# Designing a minibinder for B9 domain-containing protein 1

This site on B9 domain-containing protein 1 poses a mixed chemical problem. An exposed strand offers backbone hydrogen bonds, while the surface beside it mingles charged, polar and greasy side chains. A binder has to cover the greasy groups while giving new partners to the polar groups it takes out of water.

Target sequence: MSDGTFLVSLTGQIESVDILAPSGSAWHCKYEFVTGPDWKIIGGLEAGVSQTSNVVVNGALVVFNLPIEINFKSTNLYGWPQIVVSVYRGVQLEGYGRAHMPLRPGMHRVDVALGKPQASSLLGYMGAFFGYQPELLQPKMLATTAGNHLIQMLSHGEVRISVNVVMQGVRSLGYDFGRGKD

Starting binder, 73 residues: SIRRPVQFIFEIGLEDGELEVNVRFDADGEESVTAFLNDLEVDADDLSPENRALYDAAVASAEAQFEAMEAAQ

Backbone model:
Amino acid sequence: MSDGTFLVSLTGQIESVDILAPSGSAWHCKYEFVTGPDWKIIGGLEAGVSQTSNVVVNGALVVFNLPIEINFKSTNLYGWPQIVVSVYRGVQLEGYGRAHMPLRPGMHRVDVALGKPQASSLLGYMGAFFGYQPELLQPKMLATTAGNHLIQMLSHGEVRISVNVVMQGVRSLGYDFGRGKD
Amino acid sequence: SIRRPVQFIFEIGLEDGELEVNVRFDADGEESVTAFLNDLEVDADDLSPENRALYDAAVASAEAQFEAMEAAQ
């Protein structure tokens, strides 16, 4: 891809989750990147799973340090990458959330608010976040989509991500992203 | 005794795209707002007048809902 193509490189890690974690509990997380249709992965990993983190002290921060390394090319700034994170206690999904990757070059901290799924709304909740299975959404949500949705999340935890953003070829599109190196 | 940030995500359909307004209240009740046009983060000051009105309405709705939640506790 030559003309009109720009590159975005994301490197960093999912550091931890701030969530109520009893001592002796075992945790892991998973992630997946989601992008618009003009974005292609040219290197790295689109998804990952952490090692198990065992909590020693009640309420301690659950540390994952799960590496992120992924490279994209695109012709369209729209559809900017989002990360989807799920956090497990043993086999139990305890939290699920998404966030957009930073638009500015350089090091960033991204906090992902996690919703705790309830059994009666788990599939609808996940579908609303990912848009992957619209038939799993509640009919009222679909019926109110004259294109408008409100998703209210009472965060049950928050995942902390550190990510370094590097871009090539973006400044020629008229955007001023400020800091960092092209 | 769960620390509870609250997040309101408004996904607003546009004629040729989507405006997302994300209003987050942290554990101390401090508000932060981000906006995305077709998943691209944008400054509210760069929005068209029509989209800025939608942005402002979303923020106002989130603030009202948050205040109602606080009053109920």
């Amino acid at each position: 891809m030559s003309d009109g193509t720009f590159l975005v490189s994301l490197t960093g890690q999912i550091e931890s989750v701030d969530i109520l974690a009893p001592s002796g509990s075992a945790w892991h997380c998973k992630y997946e990147f989601v992008t618009g249709p003009d974005w292609k992965i040219i290197g790295g990993l689109e998804a990952g799973v952490s090692q198990t983190s065992n909590v020693v002290v009640n309420g301690a921060l659950v540390v994952f340090n799960l590496p992120i390394e992924i490279n994209f090319k695109s012709t369209n700034l729209y559809g900017w990458p989002q990360i989807v994170v799920s956090v497990y206690r043993g086999v139990q999904l305890e939290g699920y959330g998404r966030a957009h990757m930073p638009l500015r070059p350089g090091m960033h901290r991204v906090d992902v608010a996690l919703g705790k799924p309830q059994a009666s709304s788990l599939l609808g909740y996940m579908g609303a976040f990912f848009g992957y299975q619209p038939e799993l959404l509640q009919p009222k949500m679909l019926a109110t989509t004259a294109g408008n949705h409100l998703i209210q999340m009472l965060s049950h935890g928050e995942v902390r991500i550190s990510v370094n953003v590097v871009m090539q070829g973006v400044r020629s599109l008229g955007y001023d992203f400020g800091r960092g190196k092209d | 005794s769960i620390r509870r940030p609250v997040q309101f995500i408004f996904e607003i359909g546009l004629e040729d795209g989507e405006l997302e307004v994300n209003v987050r209240f942290d554990a101390d009740g401090e508000e932060s707002v981000t906006a995305f046009l077709n998943d691209l983060e944008v400054d509210a000051d760069d929005l068209s007048p029509e989209n800025r009105a939608l942005y402002d309405a979303a923020v106002a709705s989130a603030e009202a809902q948050f205040e109602a939640m606080e009053a109920a506790q």

The starting binder lays its first strand alongside target residues H149 to M153. Its second strand presents charged side chains, and its third strand and the following loop approach target Y78 and H100. All structures and binding effects described here are computed, and none has been tested by experiment.

Each design makes replacements in the current lead, which is at first the starting binder. Residues belong to the binder unless marked as the target's.

1. R24A trims a second-strand arginine that forms a salt bridge with target E158. According to the structural model, the replacement greatly decreases binding. No reliable bound arrangement emerges. Alanine has neither the reach nor the charge to pair with glutamate, so the missing salt bridge is the likely cause.

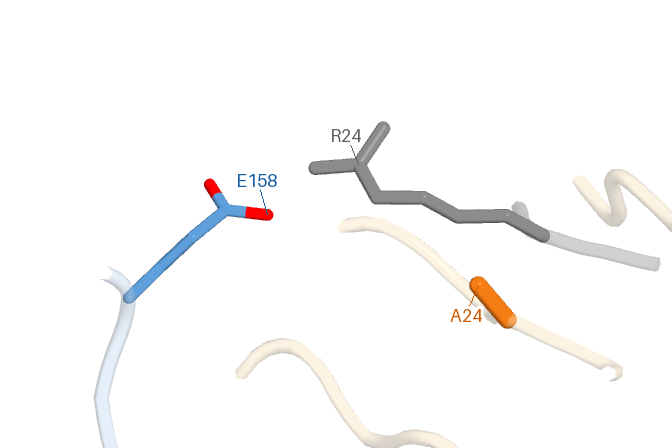
R24A beside target E158, with the old side chain in gray, the new one in orange and the target in blue. These views use one predicted model apiece and draw its polar contacts as dashes; the text follows the consensus of the predictions, so the two can differ.

2. F36Y/L40V alters a third-strand ring resting on target H100 and a loop leucine nestled against target L77, Y78 and L103. Carrying both, the modeled complex appears far less stable than the current lead, and the binder's placement is uncertain. Valine may be too short for the hydrophobic patch, or the tyrosine hydroxyl may be hard to accommodate; the pairing cannot separate these ideas.

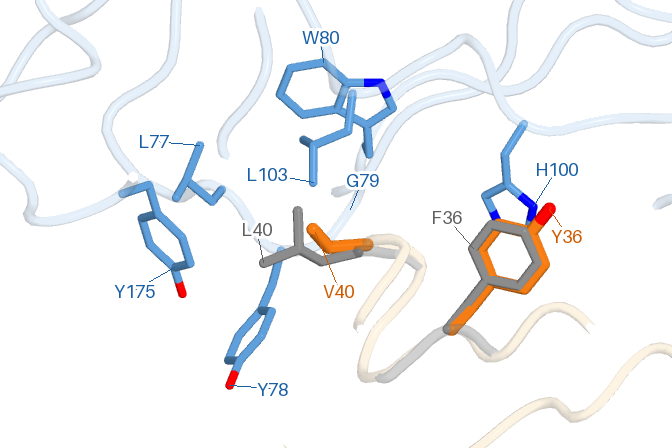
F36Y/L40V laid onto the earlier pose, near target L77, Y78, H100 and L103.

3. D39N neutralizes a loop aspartate that lies against target G79 and H100, hydrogen-bonds to target Q82 and H100, and makes a backbone bond with target W80. Next to the current lead, this variant is predicted to bind worse. The binder shifts, and N39 keeps the bonds to target Q82 and H100 but loses the histidine packing and the backbone bond. A charged carboxylate may suit these polar partners better than an amide of similar shape.

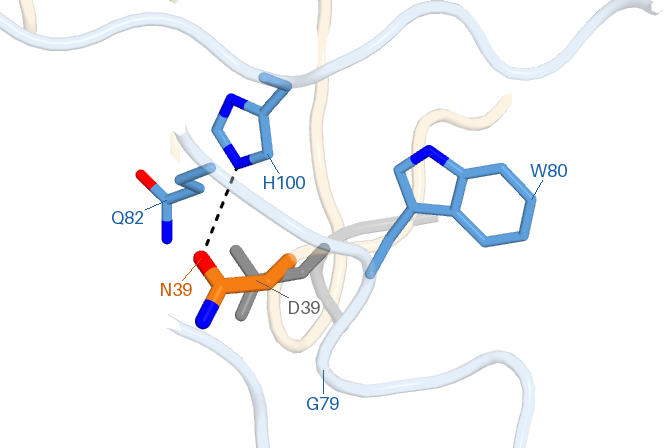
D39N among target G79, W80, Q82 and H100.

4. I12P replaces a first-strand isoleucine that contacts target N148. In the structural model, it increases binding, and this design becomes the current lead. P12 only grazes target H149, but the binder moves: Q7 switches its backbone bond from target M153 to L154, F8 meets target M153, and I9 meets target L154. Proline restricts the backbone and often disrupts strands, so the benefit here may come from the altered alignment.

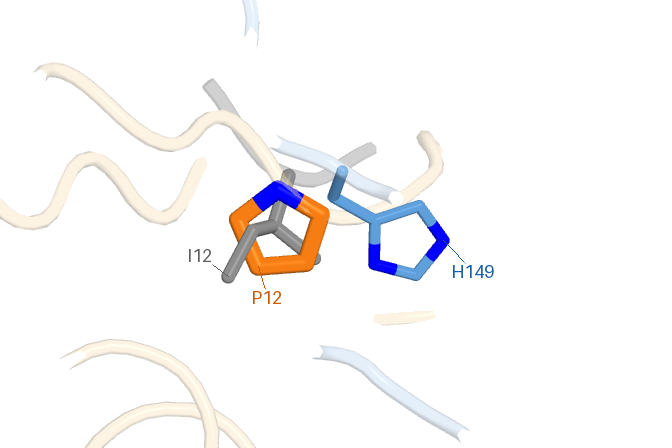
I12P near target H149, with the old binder laid onto the new pose.

5. I9V/D39G shortens I9, which pairs its backbone with target I151 and Q152 and touches target L154, and removes the D39 side chain from target Q82 and H100. The predicted complex appears much less stable than the current lead, with no trustworthy geometry. Glycine loses the carboxylate and loosens the loop, a plausible cost given D39N, although reduced packing at position 9 could contribute.

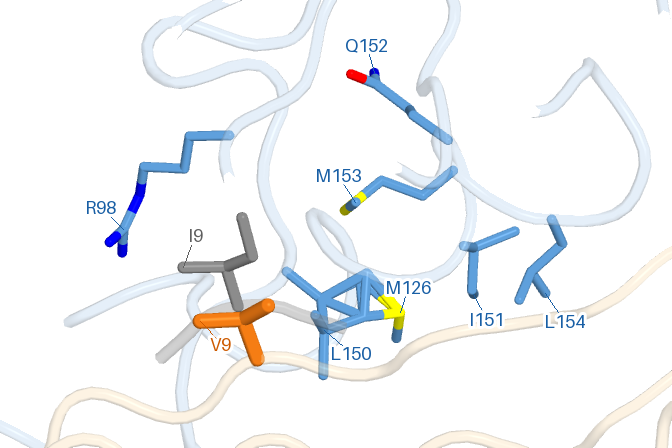
I9V with target residues including I151, Q152 and L154.

6. P5S/F8V changes a loop proline that brushes target L154, S155 and E158, and a ring that sits against target L150 and M153. The variant is expected to bind less well than the current lead. S5 makes only light contacts, and V8 keeps target L150 but loses M153. The shifted binder gains hydrogen bonds through S1 and R3, while giving up R4's salt bridge to target D18 and Q7's backbone bond to target L154. Either a smaller side chain or a floppier loop could be responsible.

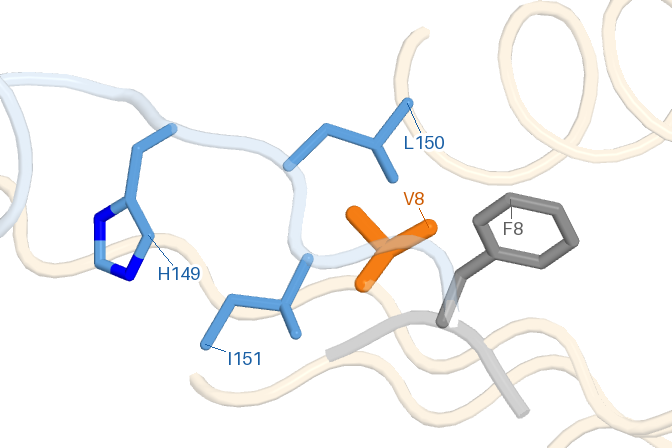
F8V near target H149, L150 and I151, with the old binder laid onto the new pose.

7. P12V/A57Q replaces the proline that grazes target H149 and a helix alanine in faint contact with target G147. The model indicates increased binding, and both replacements pass into the current lead. V12 now sits against target H149, while Q57 finds no lasting partner. The strand realigns, gaining backbone bonds from E11 to target L150 and G13 to target N148, and losing that from I9 to target I151. Valine's preference for strands may help, though its effect is not isolated.

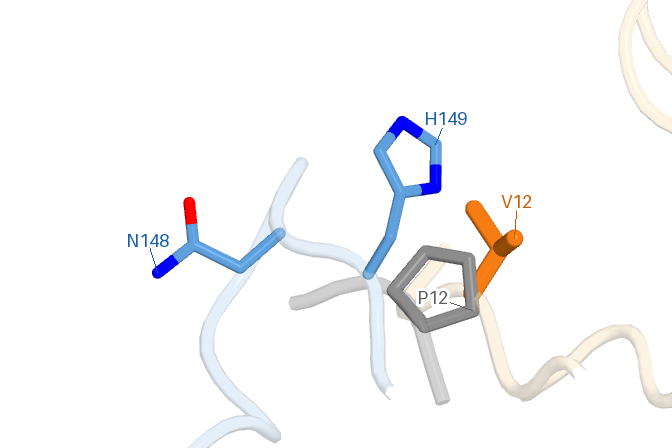
P12V beside target N148 and H149.

8. Q7K puts a positive charge where glutamine touches target A113 and pairs its backbone with target L154. With lysine, the modeled complex appears more stable, making this the current lead. K7 keeps the same partners, and G13 loses its backbone bond to target N148. These contacts do not explain the gain.

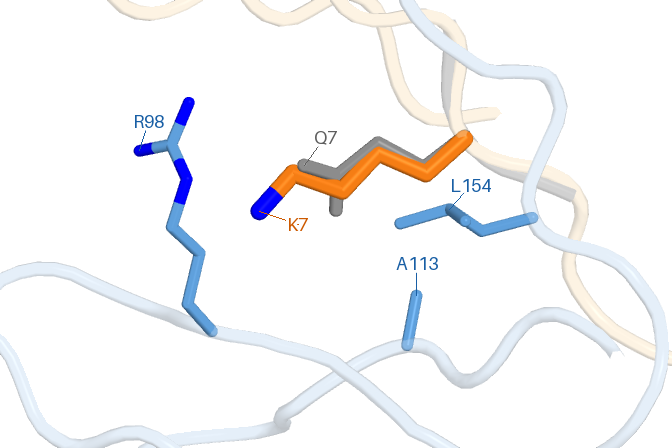
Q7K near target R98, A113 and L154, with the old binder laid onto the new pose.

9. E11K/A72L reverses the charge of E11, which forms a salt bridge with target R98 and contacts target H149 and I151, and enlarges a helix alanine with no regular target partner. Predicted binding is far worse than for the current lead, and the model cannot place the binder with confidence. Repulsion between lysine and the target arginine is the natural suspect, though A72L is not tested alone.

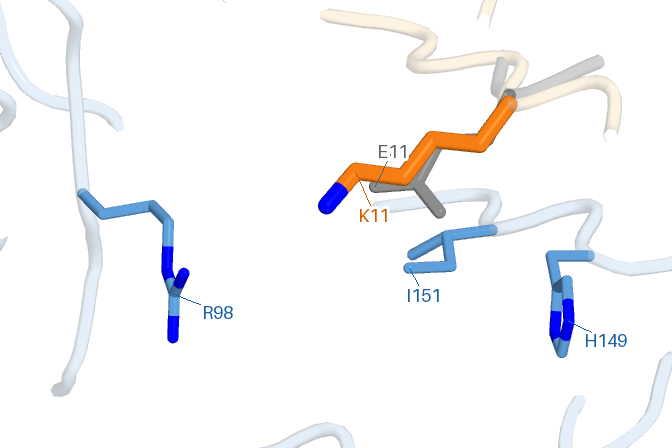
E11K with target R98, H149 and I151.

10. F10Y/L37I adds a hydroxyl to the ring lying against target H149 and L150, and reshapes a third-strand leucine that skims target Y78. According to the model, the pair increases binding, so both join the current lead. The binder shifts, Y10 rests on target I151, and I37 still only skims target Y78. R4 also gains a hydrogen bond to the backbone of target I19. Better overall seating may be the reason, but neither replacement can take sole credit.

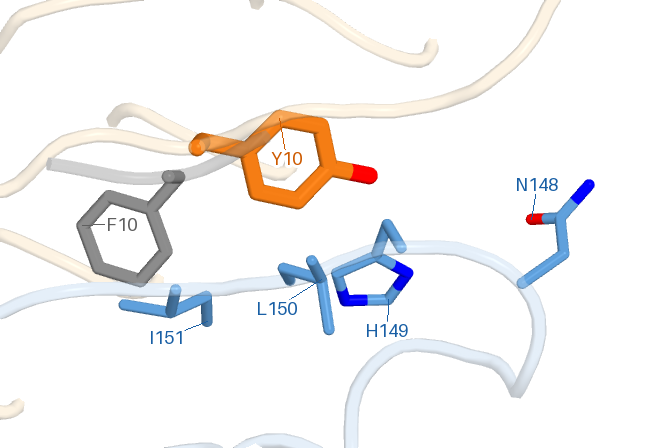
F10Y alongside target N148, H149, L150 and I151.

11. Y10N exchanges the ring on target I151 for a small amide. The computed complex appears far less stable than the current lead and has no well-defined arrangement. Asparagine offers little nonpolar surface and is a poor strand former, which suggests that position 10 needs the bulk or strand preference shared by phenylalanine and tyrosine.

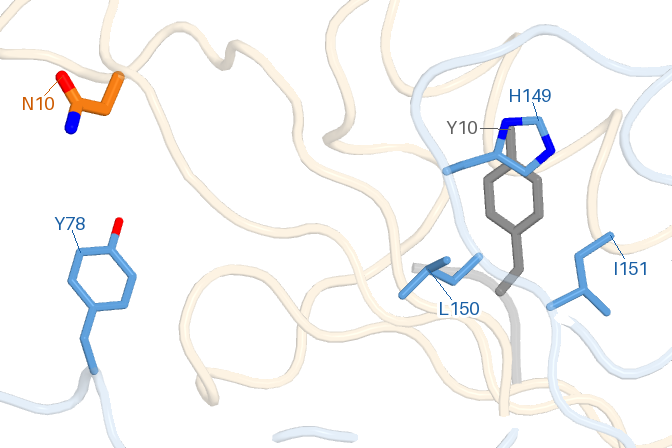
Y10N laid onto the earlier pose, near target Y78, H149, L150 and I151.

12. R4Y/E41R changes two loop residues. R4 lies along target D18, I19 and L20, forming a salt bridge with the aspartate and a hydrogen bond to the isoleucine backbone, while E41 just reaches target L103. Against the current lead, the variant is predicted to bind much worse, and its contacts are too uncertain to read. Tyrosine's inability to form the salt bridge is a likely factor, although the charge reversal at position 41 may also matter.

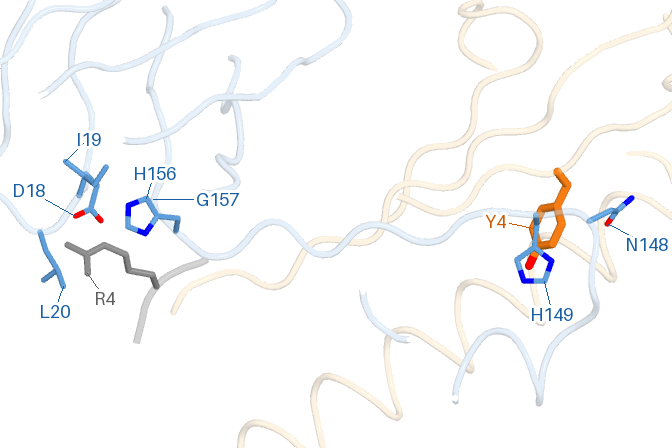
R4Y laid onto the earlier pose, with target residues including D18, I19 and L20.

13. Y10D/D39T replaces both the ring on target I151 and the aspartate bonded to target Q82 and H100. Modeled binding decreases sharply, leaving no dependable pose. Aspartate would bring a charge to a hydrophobic contact, and threonine lacks the carboxylate at position 39. Either explanation fits the earlier single replacements at these positions.

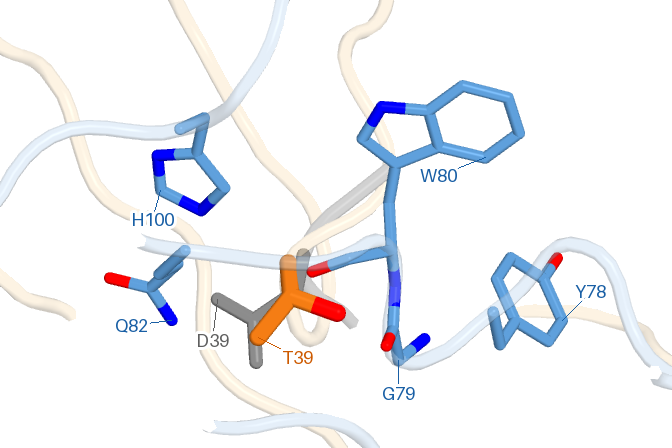
D39T laid onto the earlier pose, near target G79, W80, Q82 and H100.

14. Q57Y places a ring on the helix, where glutamine lightly touches target T145. Carrying it, the predicted complex appears less stable than the current lead. Y57 does settle against target L142, so the contacts give no clear reason for the loss. An added hydrophobic contact is evidently no guarantee of improvement.

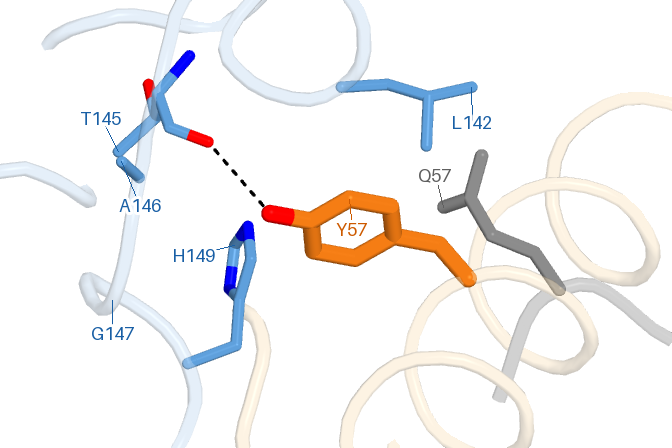
Q57Y with target residues including L142, T145 and G147.

15. V6I/N38E enlarges a first-strand valine touching target M153 and S155, and adds charge where N38 leans on target Y78 and pairs its backbone with target G79. This variant is expected to bind worse than the current lead. E38 preserves the asparagine's contacts, but I6 loses target M153 and R4 loses its bond to target I19. The larger side chain may unsettle the start of the strand, though a cost from the new charge remains possible.

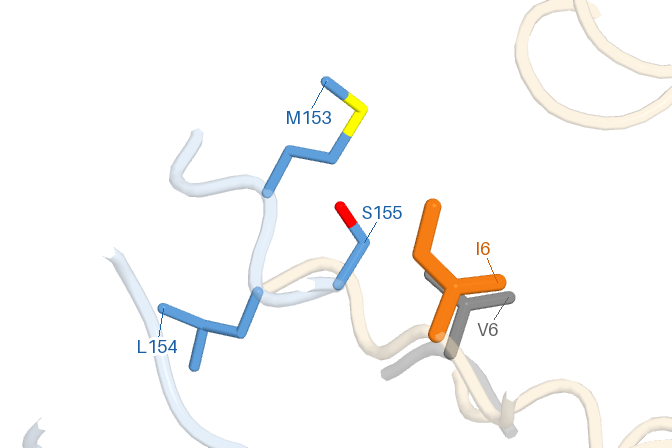
V6I beside target M153, L154 and S155.

16. E20S/I37K replaces a second-strand glutamate paired with target R98 and the isoleucine at the fringe of target Y78. The structural model points to a large decrease in binding and yields no convincing placement. Removing an acid and adding a base may both make the sheet a poorer partner for the target arginine, but their shares are unknown.

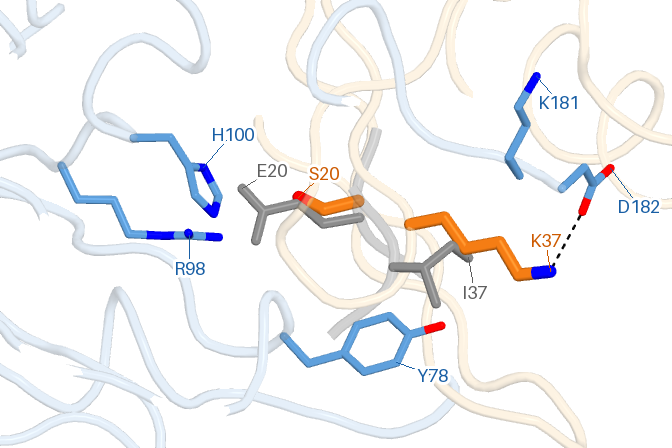
E20S/I37K with target residues including Y78, R98 and H100.

17. Y10N/Q65T takes the ring away from target I151 and shortens a helix glutamine that brushes target M141 and I151. The modeled complex appears much less stable than the current lead, and its geometry is unresolved. Y10N alone produces a large predicted loss, so it probably suffices here, and Q65T does not rescue it.

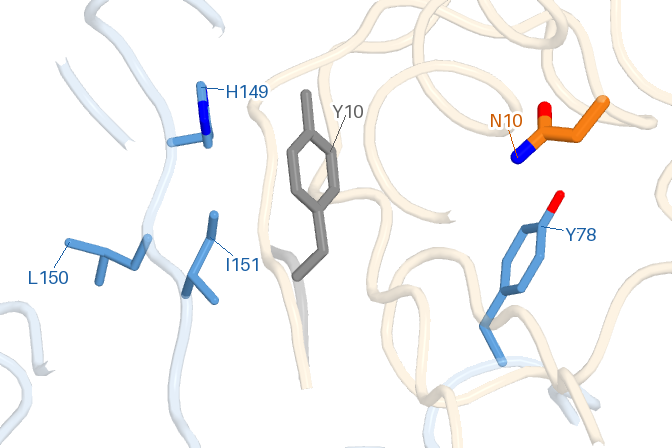
Y10N from this pair laid onto the earlier pose, near target Y78, H149, L150 and I151.

18. F36L/M69E replaces the ring on target H100 and a helix methionine in slight contact with target M153. Next to the current lead, the variant is predicted to bind far worse, with no reliable bound structure. Leucine may be a poor substitute for a flat ring against histidine, or glutamate may be unwelcome beside the target methionine. Neither replacement is tested alone.

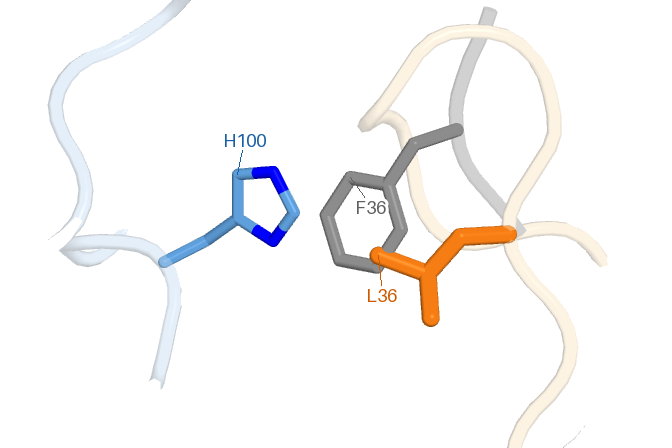
F36L beside target H100.

The best design overall is design 10, which is predicted to bind far better than the starting binder. It carries Q7K/F10Y/I12V/L37I/A57Q, with position 12 reaching valine by way of proline.

Final sequence: SIRRPVKFIYEVGLEDGELEVNVRFDADGEESVTAFINDLEVDADDLSPENRALYDQAVASAEAQFEAMEAAQ

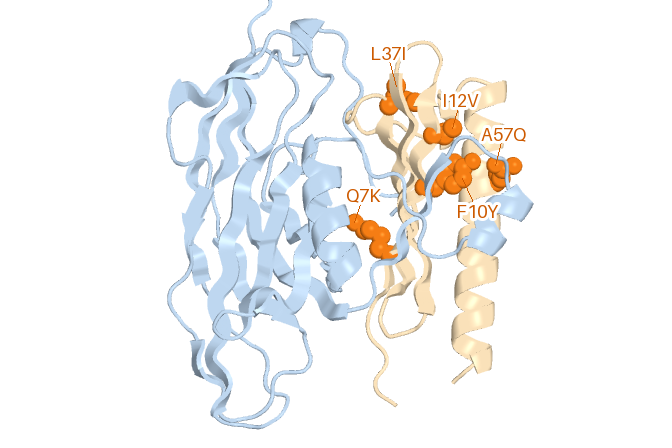
The final complex, with the target in pale blue, the binder in pale orange and the side chains that differ from the start as orange spheres.

The predictions favor a binder whose first strand extends the target's sheet, with K7, I9 and E11 making backbone bonds to target L154, Q152 and L150, respectively. Along that strand they favor an aromatic ring at position 10 against target I151, and lysine over glutamine at 7. Valines at 6 and 12 and phenylalanine at 8 supply further packing, though their support comes from paired replacements.

Around the strand, the models favor complementary charges: R4 for target D18, E11 and E20 for target R98, and R24 for target D111 and E158. At the other edge of the interface, they prefer aspartate at 39 for target Q82 and H100. It is flanked by F36 on that histidine, N38 bonded to the backbone of target G79, and L40 in the hydrophobic patch of target L77, Y78, L103 and Y175.

The clearest things to avoid, each tested alone, are truncating R24, neutralizing D39, putting a small polar residue at 10 and placing tyrosine at 57. The paired designs also caution against removing the other salt bridges or shrinking the side chains at 8, 9, 36 and 40.